The target was L-2-amino-thiazoline-4-carboxylic acid hydrolase from Bacillota, possibly a single domain of it.

Target sequence: MKYNLSAKSYQLIFLVLLKKYYKNNLPTRNFNEIKKKIKKYYREMVERTPGIGGNSLESNLVAGCFFFAMAKADEEMTPELMNDIIDQSIQSNLMQKAHEGQKKKGTLFSDKVQDQKVLESQKSKTSKYEMDWVFDYQKGKQEFYCTYTKCGLCILAKKEHMETYLPCLCRMDYQTYEMVGAKLIRNHTLAKGDSCCDFHVVRKK

Starting nanobody, numbered sequentially along the chain: DVQLVESGGGLVQPGGSLRLSCAASESTIGDAIMAWYRQGPGEQRELVAVIYPDDTTQYADSVKGRFTISRDNAKNMVYLLMSNLRPEDTAVYYCNRLWDGPWGQGTQVTVSS

Here is the predicted structure of the unmutated complex.
Amino acid sequence: MKYNLSAKSYQLIFLVLLKKYYKNNLPTRNFNEIKKKIKKYYREMVERTPGIGGNSLESNLVAGCFFFAMAKADEEMTPELMNDIIDQSIQSNLMQKAHEGQKKKGTLFSDKVQDQKVLESQKSKTSKYEMDWVFDYQKGKQEFYCTYTKCGLCILAKKEHMETYLPCLCRMDYQTYEMVGAKLIRNHTLAKGDSCCDFHVVRKK
Amino acid sequence: DVQLVESGGGLVQPGGSLRLSCAASESTIGDAIMAWYRQGPGEQRELVAVIYPDDTTQYADSVKGRFTISRDNAKNMVYLLMSNLRPEDTAVYYCNRLWDGPWGQGTQVTVSS
């Protein structure tokens, strides 16, 4: 993938949040050294990760690269620590304000967005991209179902030897939907060896 | 219904300048990460410029040094000053909060001799 403005903006936002986290919770770690490693590893990982033709799920690969680069950069990183970093980052005022419009509008549940997701799910069945998702999408009123049989983040984690941290990204899905005014109901994940990820997403009242 | 309305597009010769405007109906864009996107004919939509709540800015490499994003929080306005325009800058330009959707109609910029 290209290390473009989208990747650079993602990096800047999360490094700002991460600086606050380390200052408040891990003051004895050398964040300046860790930050330099993150910047290097993130760029290198983005550039070596195959793209998926610029579809809407490519941003998930860009995000995954950051968290895996973070885990490579801090030798004392653990899944428990990554989960806490993710929790505090999503709960930050910066992240909540960035998604406030989607939450108020119910953007994920609009006919325009859901119709586009139906088309993307059909295209996913014949995708030639190694890193792409394959999924079925069923639209609904104030809800939808999305069943993934292939996940680009699972492939990225295997390529980067970061399978230990993949469950952190799967867990983040719950909070990401909460941030935009939705609830994720899910019983299976490809990450734990199930045959699919069975997303049921319901708009919160 | 909160809307972001883009304006200021038009036909311009190569080397020319335009200023795009983005009017928000909400009074709180000062706390938001605001962005300009563009979509050329047959192309994917791309992020062009970003302005952060502290007025830090970032630009795509293709426009760096030629485009300037700015905002006026008192007027609830975001601007994109485009200078030294090139034919490849021809696109529909969209203003939005970073990572927000759906998209409005945008404003057309055409750079042609």

All structures and changes in binding were predicted by computation, and none was checked by experiment.

The first design carried Trp99Ser in CDR3, which was predicted to weaken binding greatly. In the starting nanobody, the indole of Trp99 lay against Tyr10, Ile13, Met95, Ala98 and His99 of the target, while its backbone formed a hydrogen bond with the target's Gln102. With serine, the nanobody could not be placed reliably on the target. A small polar side chain presumably could not fill this largely hydrophobic site between helices.

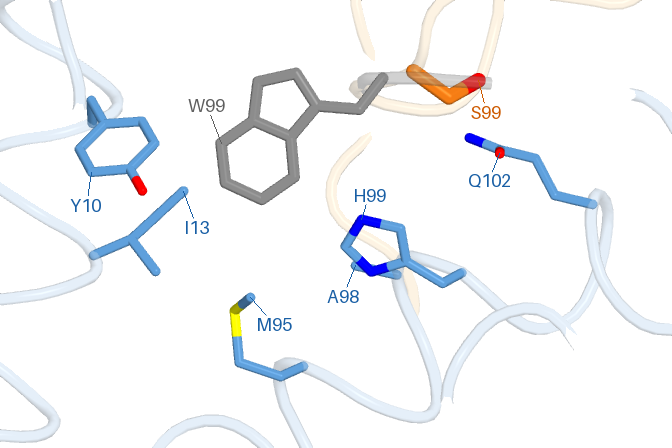
Trp99Ser laid onto the earlier pose near target Tyr10, Ile13, Met95 and His99, with the old side chain in gray, the new one in orange and the target's residues in blue. Each close-up shows one of several predicted models, with close polar atoms joined by dashes; only those that persist from model to model count as bonds in the text.

Gln58Glu/Tyr59Asn/Pro102Gly was strongly disfavored by the calculation. In CDR2, Gln58 had rested on the target's Leu5 and Leu12, and Tyr59 had grazed Leu5. In CDR3, Pro102 had met the target's Thr107. The variant gave no dependable binding mode. A charge beside the leucines or a more flexible CDR3 could have been costly, but the effects of the replacements could not be separated.

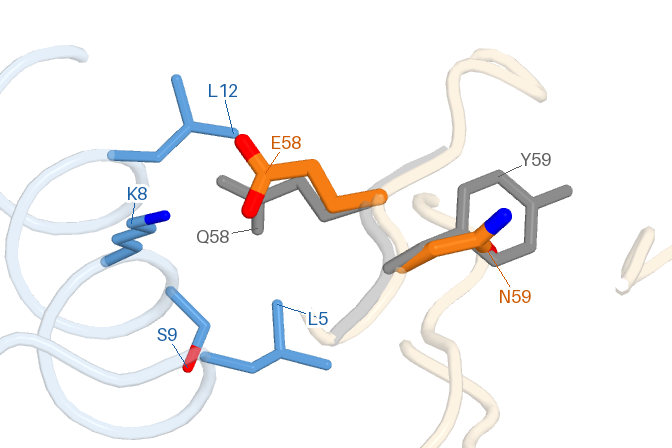
Gln58Glu and Tyr59Asn laid onto the earlier pose near target Leu5, Lys8, Ser9 and Leu12.

With Ile29Leu in CDR1, predicted affinity increased. Neither isoleucine nor leucine touched the target consistently, and the backbone hydrogen bond from the binder's Gly101 to the target's Thr107 disappeared, so the contacts did not explain the gain. Moving the branch point of the side chain may have changed how CDR1 settled against the rest of the nanobody. Leu29 was carried forward in what became the best design so far.

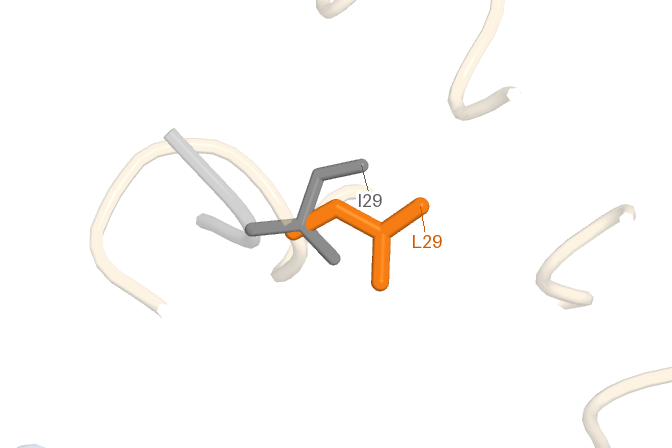
Ile29Leu, with no target residue near enough to be drawn.

Tyr52Phe/Tyr59Phe/Leu98Ile was expected to reduce affinity sharply relative to the Leu29 design. The nanobody adopted a different pose. Tyr52 in CDR2 had covered the target's Leu12 and Ile13, whereas Phe52 met Ile13, Val16 and Leu94. Phe59 lacked the tyrosine's faint contact with target Leu5, and Ile98 in CDR3 leaned on Ile13, which Leu98 had only brushed. Chemically conservative replacements had together rearranged the interface, and the new hydrophobic contacts apparently did not make up for the old arrangement.

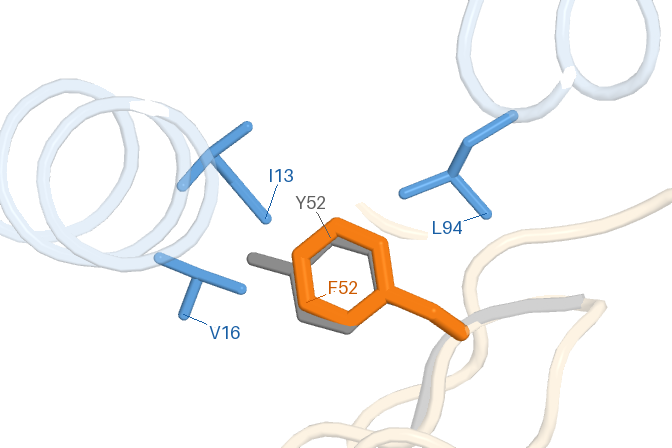
Tyr52Phe near target Ile13, Val16 and Leu94, with the old binder laid onto the new pose.

Predicted binding was much reduced by Val50Ser in CDR2. Valine had sat against the target's Leu5, but serine lost that contact and only skimmed Ser9. A new hydrogen bond from the binder's Asp100 to the backbone of target Gln102 did not compensate. This single replacement suggested that Leu5 needed a nonpolar partner at position 50, a role for which serine was too small and too polar.

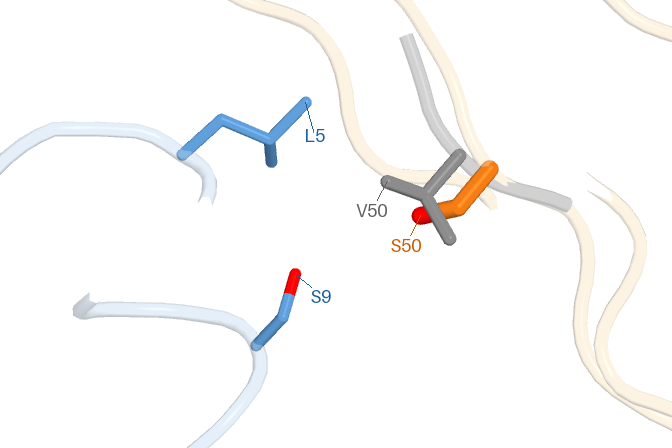
Val50Ser beside target Leu5 and Ser9.

For Tyr52Thr/Asp100Trp/Pro102Ala, predicted affinity decreased steeply. Thr52 retained the target's Leu12 but no longer reached Ile13. Asp100 in CDR3 had formed a salt bridge with target Lys105, and the tryptophan instead lay on the target's Glu100 and Gly101. Ala102 gave up the contact that proline had made with target Lys112 in the best design so far, and hardly reached Lys105.

Elsewhere in the binder, Thr56 settled on Leu12, Gln58 shifted from Leu5 toward Lys8 and Ser9, and Gln44 lost a hydrogen bond to the backbone of target Gly53. Lost hydrophobic cover and the broken salt bridge were both plausible costs, although no single replacement could be blamed.

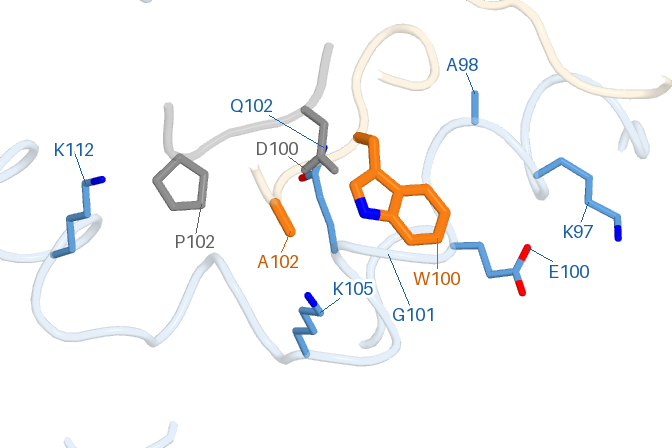
Asp100Trp and Pro102Ala near target Glu100, Gly101, Lys105 and Lys112.

Thr56Ile/Tyr59Phe/Gly101Leu was predicted to strengthen binding. The clearest change was in CDR3, where the binder's Gly101 had only approached target Lys105 and Thr107, while Leu101 rested against Gln102 and Thr107. In CDR2, Ile56 had no persistent contact in place of threonine's light touch on target Leu12, and Phe59 grazed Leu5 as tyrosine had. Adding a nonpolar side chain where glycine offered none was a likely source of the gain, but it was not tested alone. All three replacements joined Leu29 in the best design so far.

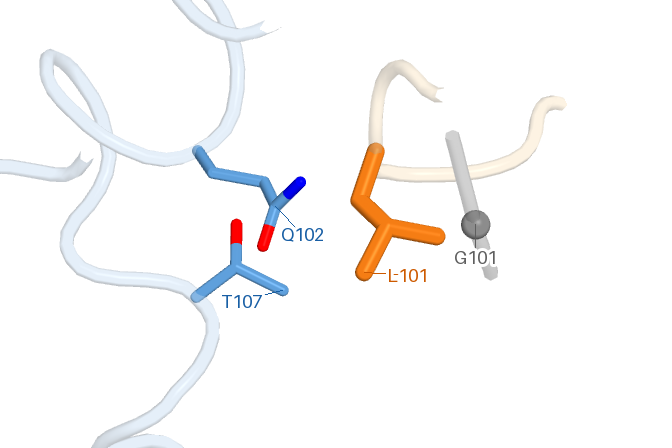
Gly101Leu beside target Gln102 and Thr107.

The calculation heavily disfavored Asp31Asn/Tyr52Gly/Arg97Thr. Asp31 in CDR1 had formed a salt bridge with the target's Lys97, Tyr52 had covered Leu12 and Ile13, and the binder's Arg97 in CDR3 had made only marginal contact with that same lysine. The position of the variant on the target was uncertain. Neutral asparagine could not preserve the charge pairing and glycine removed the aromatic ring entirely, so either could have contributed, as could the loss of arginine.

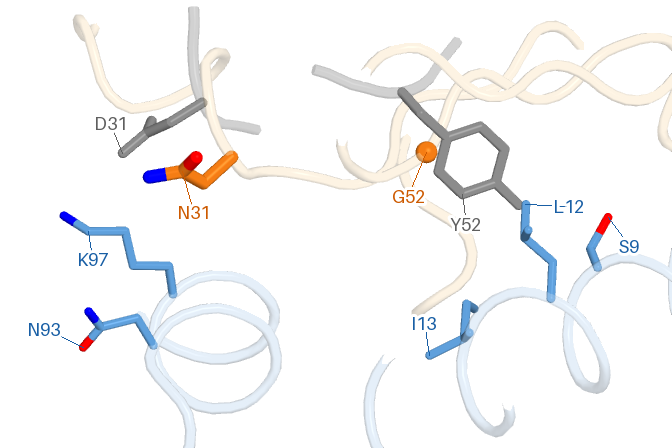
Tyr52Gly and Asp31Asn near target Leu12, Ile13 and Lys97.

Ile33Leu/Val50Leu/Tyr52Trp was predicted to weaken binding substantially. Ile33 in CDR1 had spanned the target's Ile13 and Leu94, but leucine kept only Ile13. Leu50 still met target Leu5, and Trp52 extended to Val16 while retaining Leu12 and Ile13. The binder's Gln58 also lost its contact with Leu5. Since every new side chain was hydrophobic, the result suggested that shape mattered too, with the larger residues perhaps displacing their neighbors.

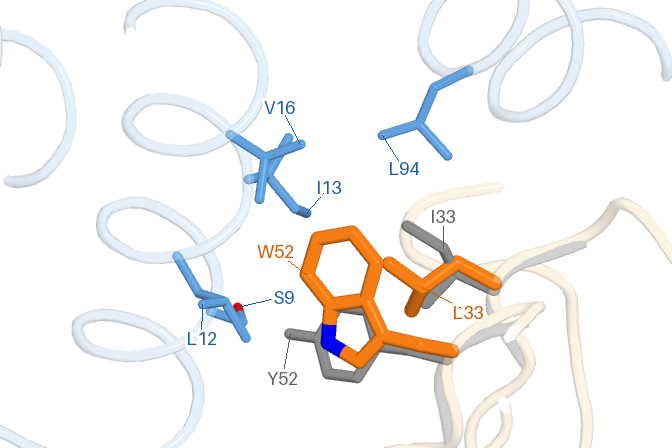
Tyr52Trp and Ile33Leu near target Leu12, Ile13, Val16 and Leu94.

Tyr52Arg on its own was expected to reduce affinity. Arginine stayed against the target's Leu12 but left Ile13. Within the rest of the interface, the binder's Gln58 lost target Leu5 and Trp99 lost His99, while Asp100 picked up the target's His99 and Gly101. A flexible, charged side chain was probably a poorer cover for this nonpolar helix surface than the flat tyrosine ring.

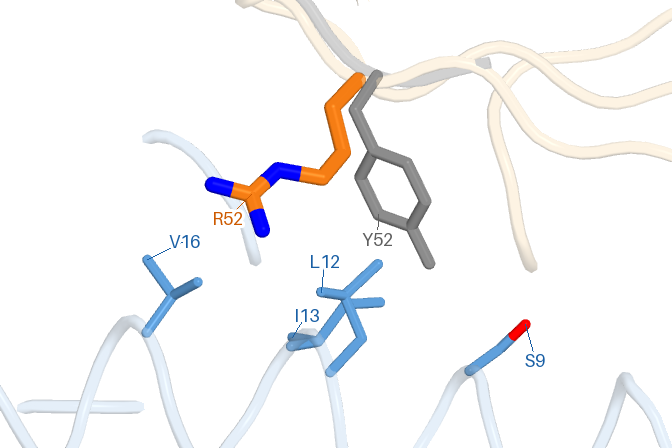
Tyr52Arg near target Ser9, Leu12, Ile13 and Val16.

Predicted affinity also decreased with Trp99Met. Methionine preserved the contacts with target Tyr10 and His99 and the backbone hydrogen bond to Gln102, but lost those that tryptophan made with Ile13 and Met95. The penalty was milder than that of serine in the starting design. This fitted a site that rewarded nonpolar bulk, where methionine supplied only part of the surface of an indole.

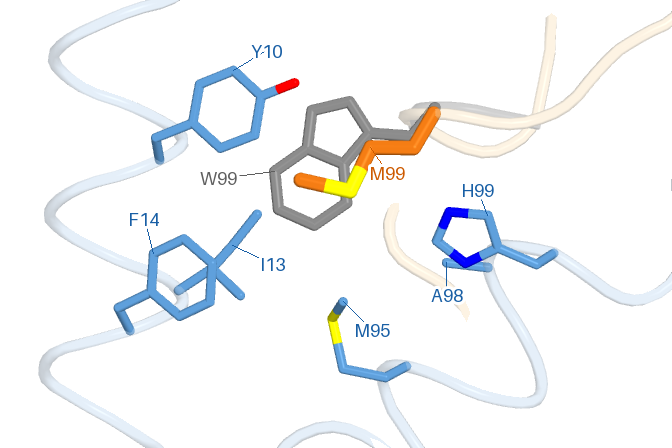
Trp99Met among target Tyr10, Ile13, Met95 and His99.

Tyr52Phe, now made alone, was disfavored by the calculation. Phenylalanine covered the target's Leu12 and Ile13 just as tyrosine had. The binder even gained a hydrogen bond from Gln58 to target Ser9 and a contact between Asp100 and His99, so the contacts offered no explanation for the decline. The tyrosine hydroxyl seemed to matter, although no hydrogen bond from it to the target was seen.

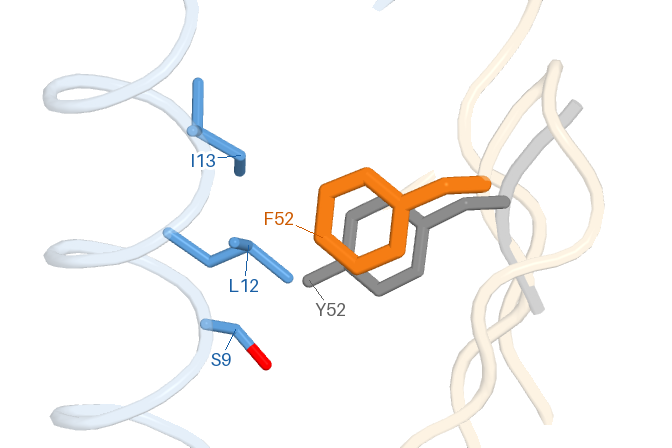
Tyr52Phe beside target Ser9, Leu12 and Ile13.

With Phe59Tyr/Pro102Leu, predicted binding was improved. Position 59 returned to its starting residue and still only brushed the target's Leu5. Pro102 had been at the fringe of target Lys105 and Thr107, whereas Leu102 lay firmly against Thr107, and the neighboring Leu101 gained a contact with target Val113. The adjacent leucines may have formed a better nonpolar surface for this region, though their effect was not separated from that of restoring tyrosine. Both replacements were kept in the best design so far.

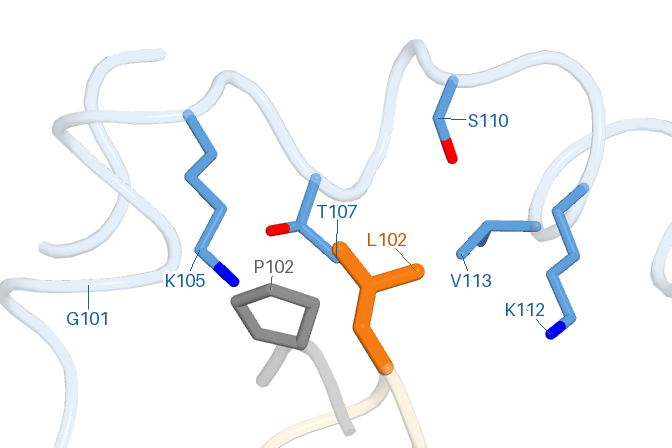
Pro102Leu near target Lys105, Thr107, Lys112 and Val113.

Gln58Val/Trp99Thr was expected to reduce affinity greatly. Gln58 had lain on the target's Leu5 and Leu12 and formed a hydrogen bond with the backbone of Lys8, which a valine side chain could not do. Trp99 had occupied the site lined by target Tyr10, Ile13, Met95 and His99. No trustworthy pose emerged for the variant. The result agreed with the earlier cost of shrinking Trp99, but left the share due to Val58 unknown.

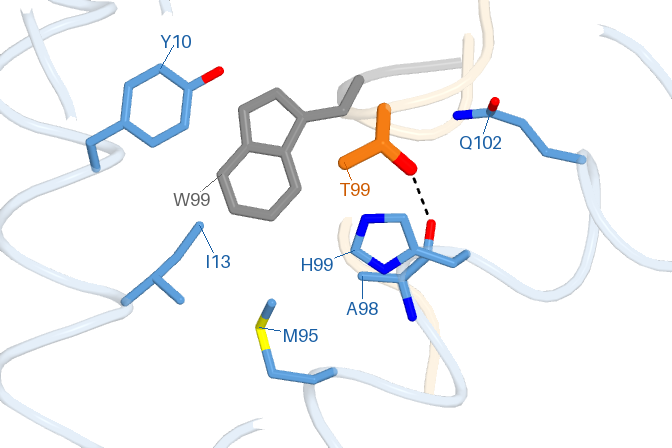
Trp99Thr among target Tyr10, Ile13, Met95 and His99.

Ile33Arg/Tyr52Glu/Leu101Asp brought a large decrease in predicted affinity. Ile33 had contacted the target's Ile13 and Leu94, Tyr52 had covered Leu12 and Ile13, and Leu101 had rested on Thr107 and Val113. The modelled complex was too uncertain to assign new contacts. Each replacement put a charge where the partners had been mostly nonpolar, probably demanding the loss of bound water with little in return.

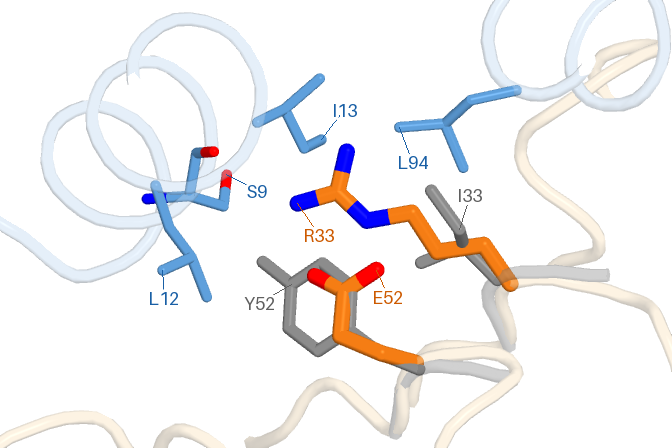
Ile33Arg and Tyr52Glu laid onto the earlier pose near target Leu12, Ile13 and Leu94.

The best design overall was the one obtained with Phe59Tyr/Pro102Leu, which differed from the start by Ile29Leu/Thr56Ile/Gly101Leu/Pro102Leu. Its predicted binding was far stronger than that of the starting nanobody, and its interface was modelled with confidence.

Final sequence: DVQLVESGGGLVQPGGSLRLSCAASESTLGDAIMAWYRQGPGEQRELVAVIYPDDITQYADSVKGRFTISRDNAKNMVYLLMSNLRPEDTAVYYCNRLWDLLWGQGTQVTVSS

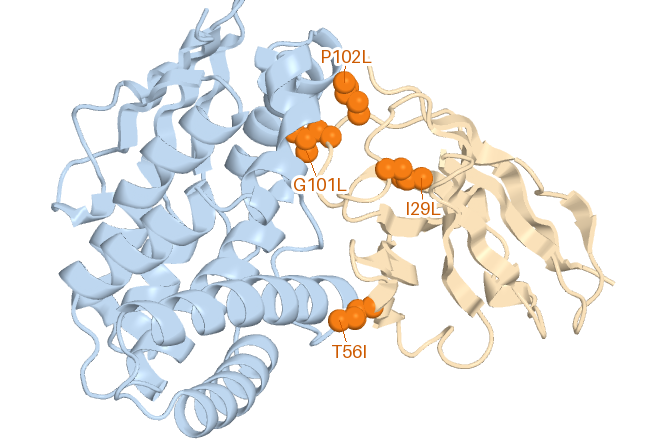
The final complex, with the target in pale blue, the binder in pale orange and the side chains that differ from the start as orange spheres.

Against this target, the predictions favored a closely fitted hydrophobic core. It centered on the binder's Trp99, whose large ring met target Tyr10, Ile13, Met95 and His99, and on Tyr52 over Leu12 and Ile13, where even phenylalanine fell short. Position 50 needed a nonpolar side chain such as valine, joining framework Leu47 against target Leu5. Ile33 linked target Ile13 and Leu94, and Gln58 combined nonpolar contact with a hydrogen bond to the Lys8 backbone, although neither was varied alone. At the edges, the binder's Asp31 and Asp61 paired with target Lys97 and Lys8.

The favored additions were leucines at binder positions 101 and 102, facing the target's Thr107 and Val113, each introduced alongside other replacements, and Leu29, which helped without a direct contact. The calculations argued against shrinking Trp99, replacing Tyr52, putting small polar or charged residues into the hydrophobic core, and enlarging positions 50 and 52 together with reshaping position 33.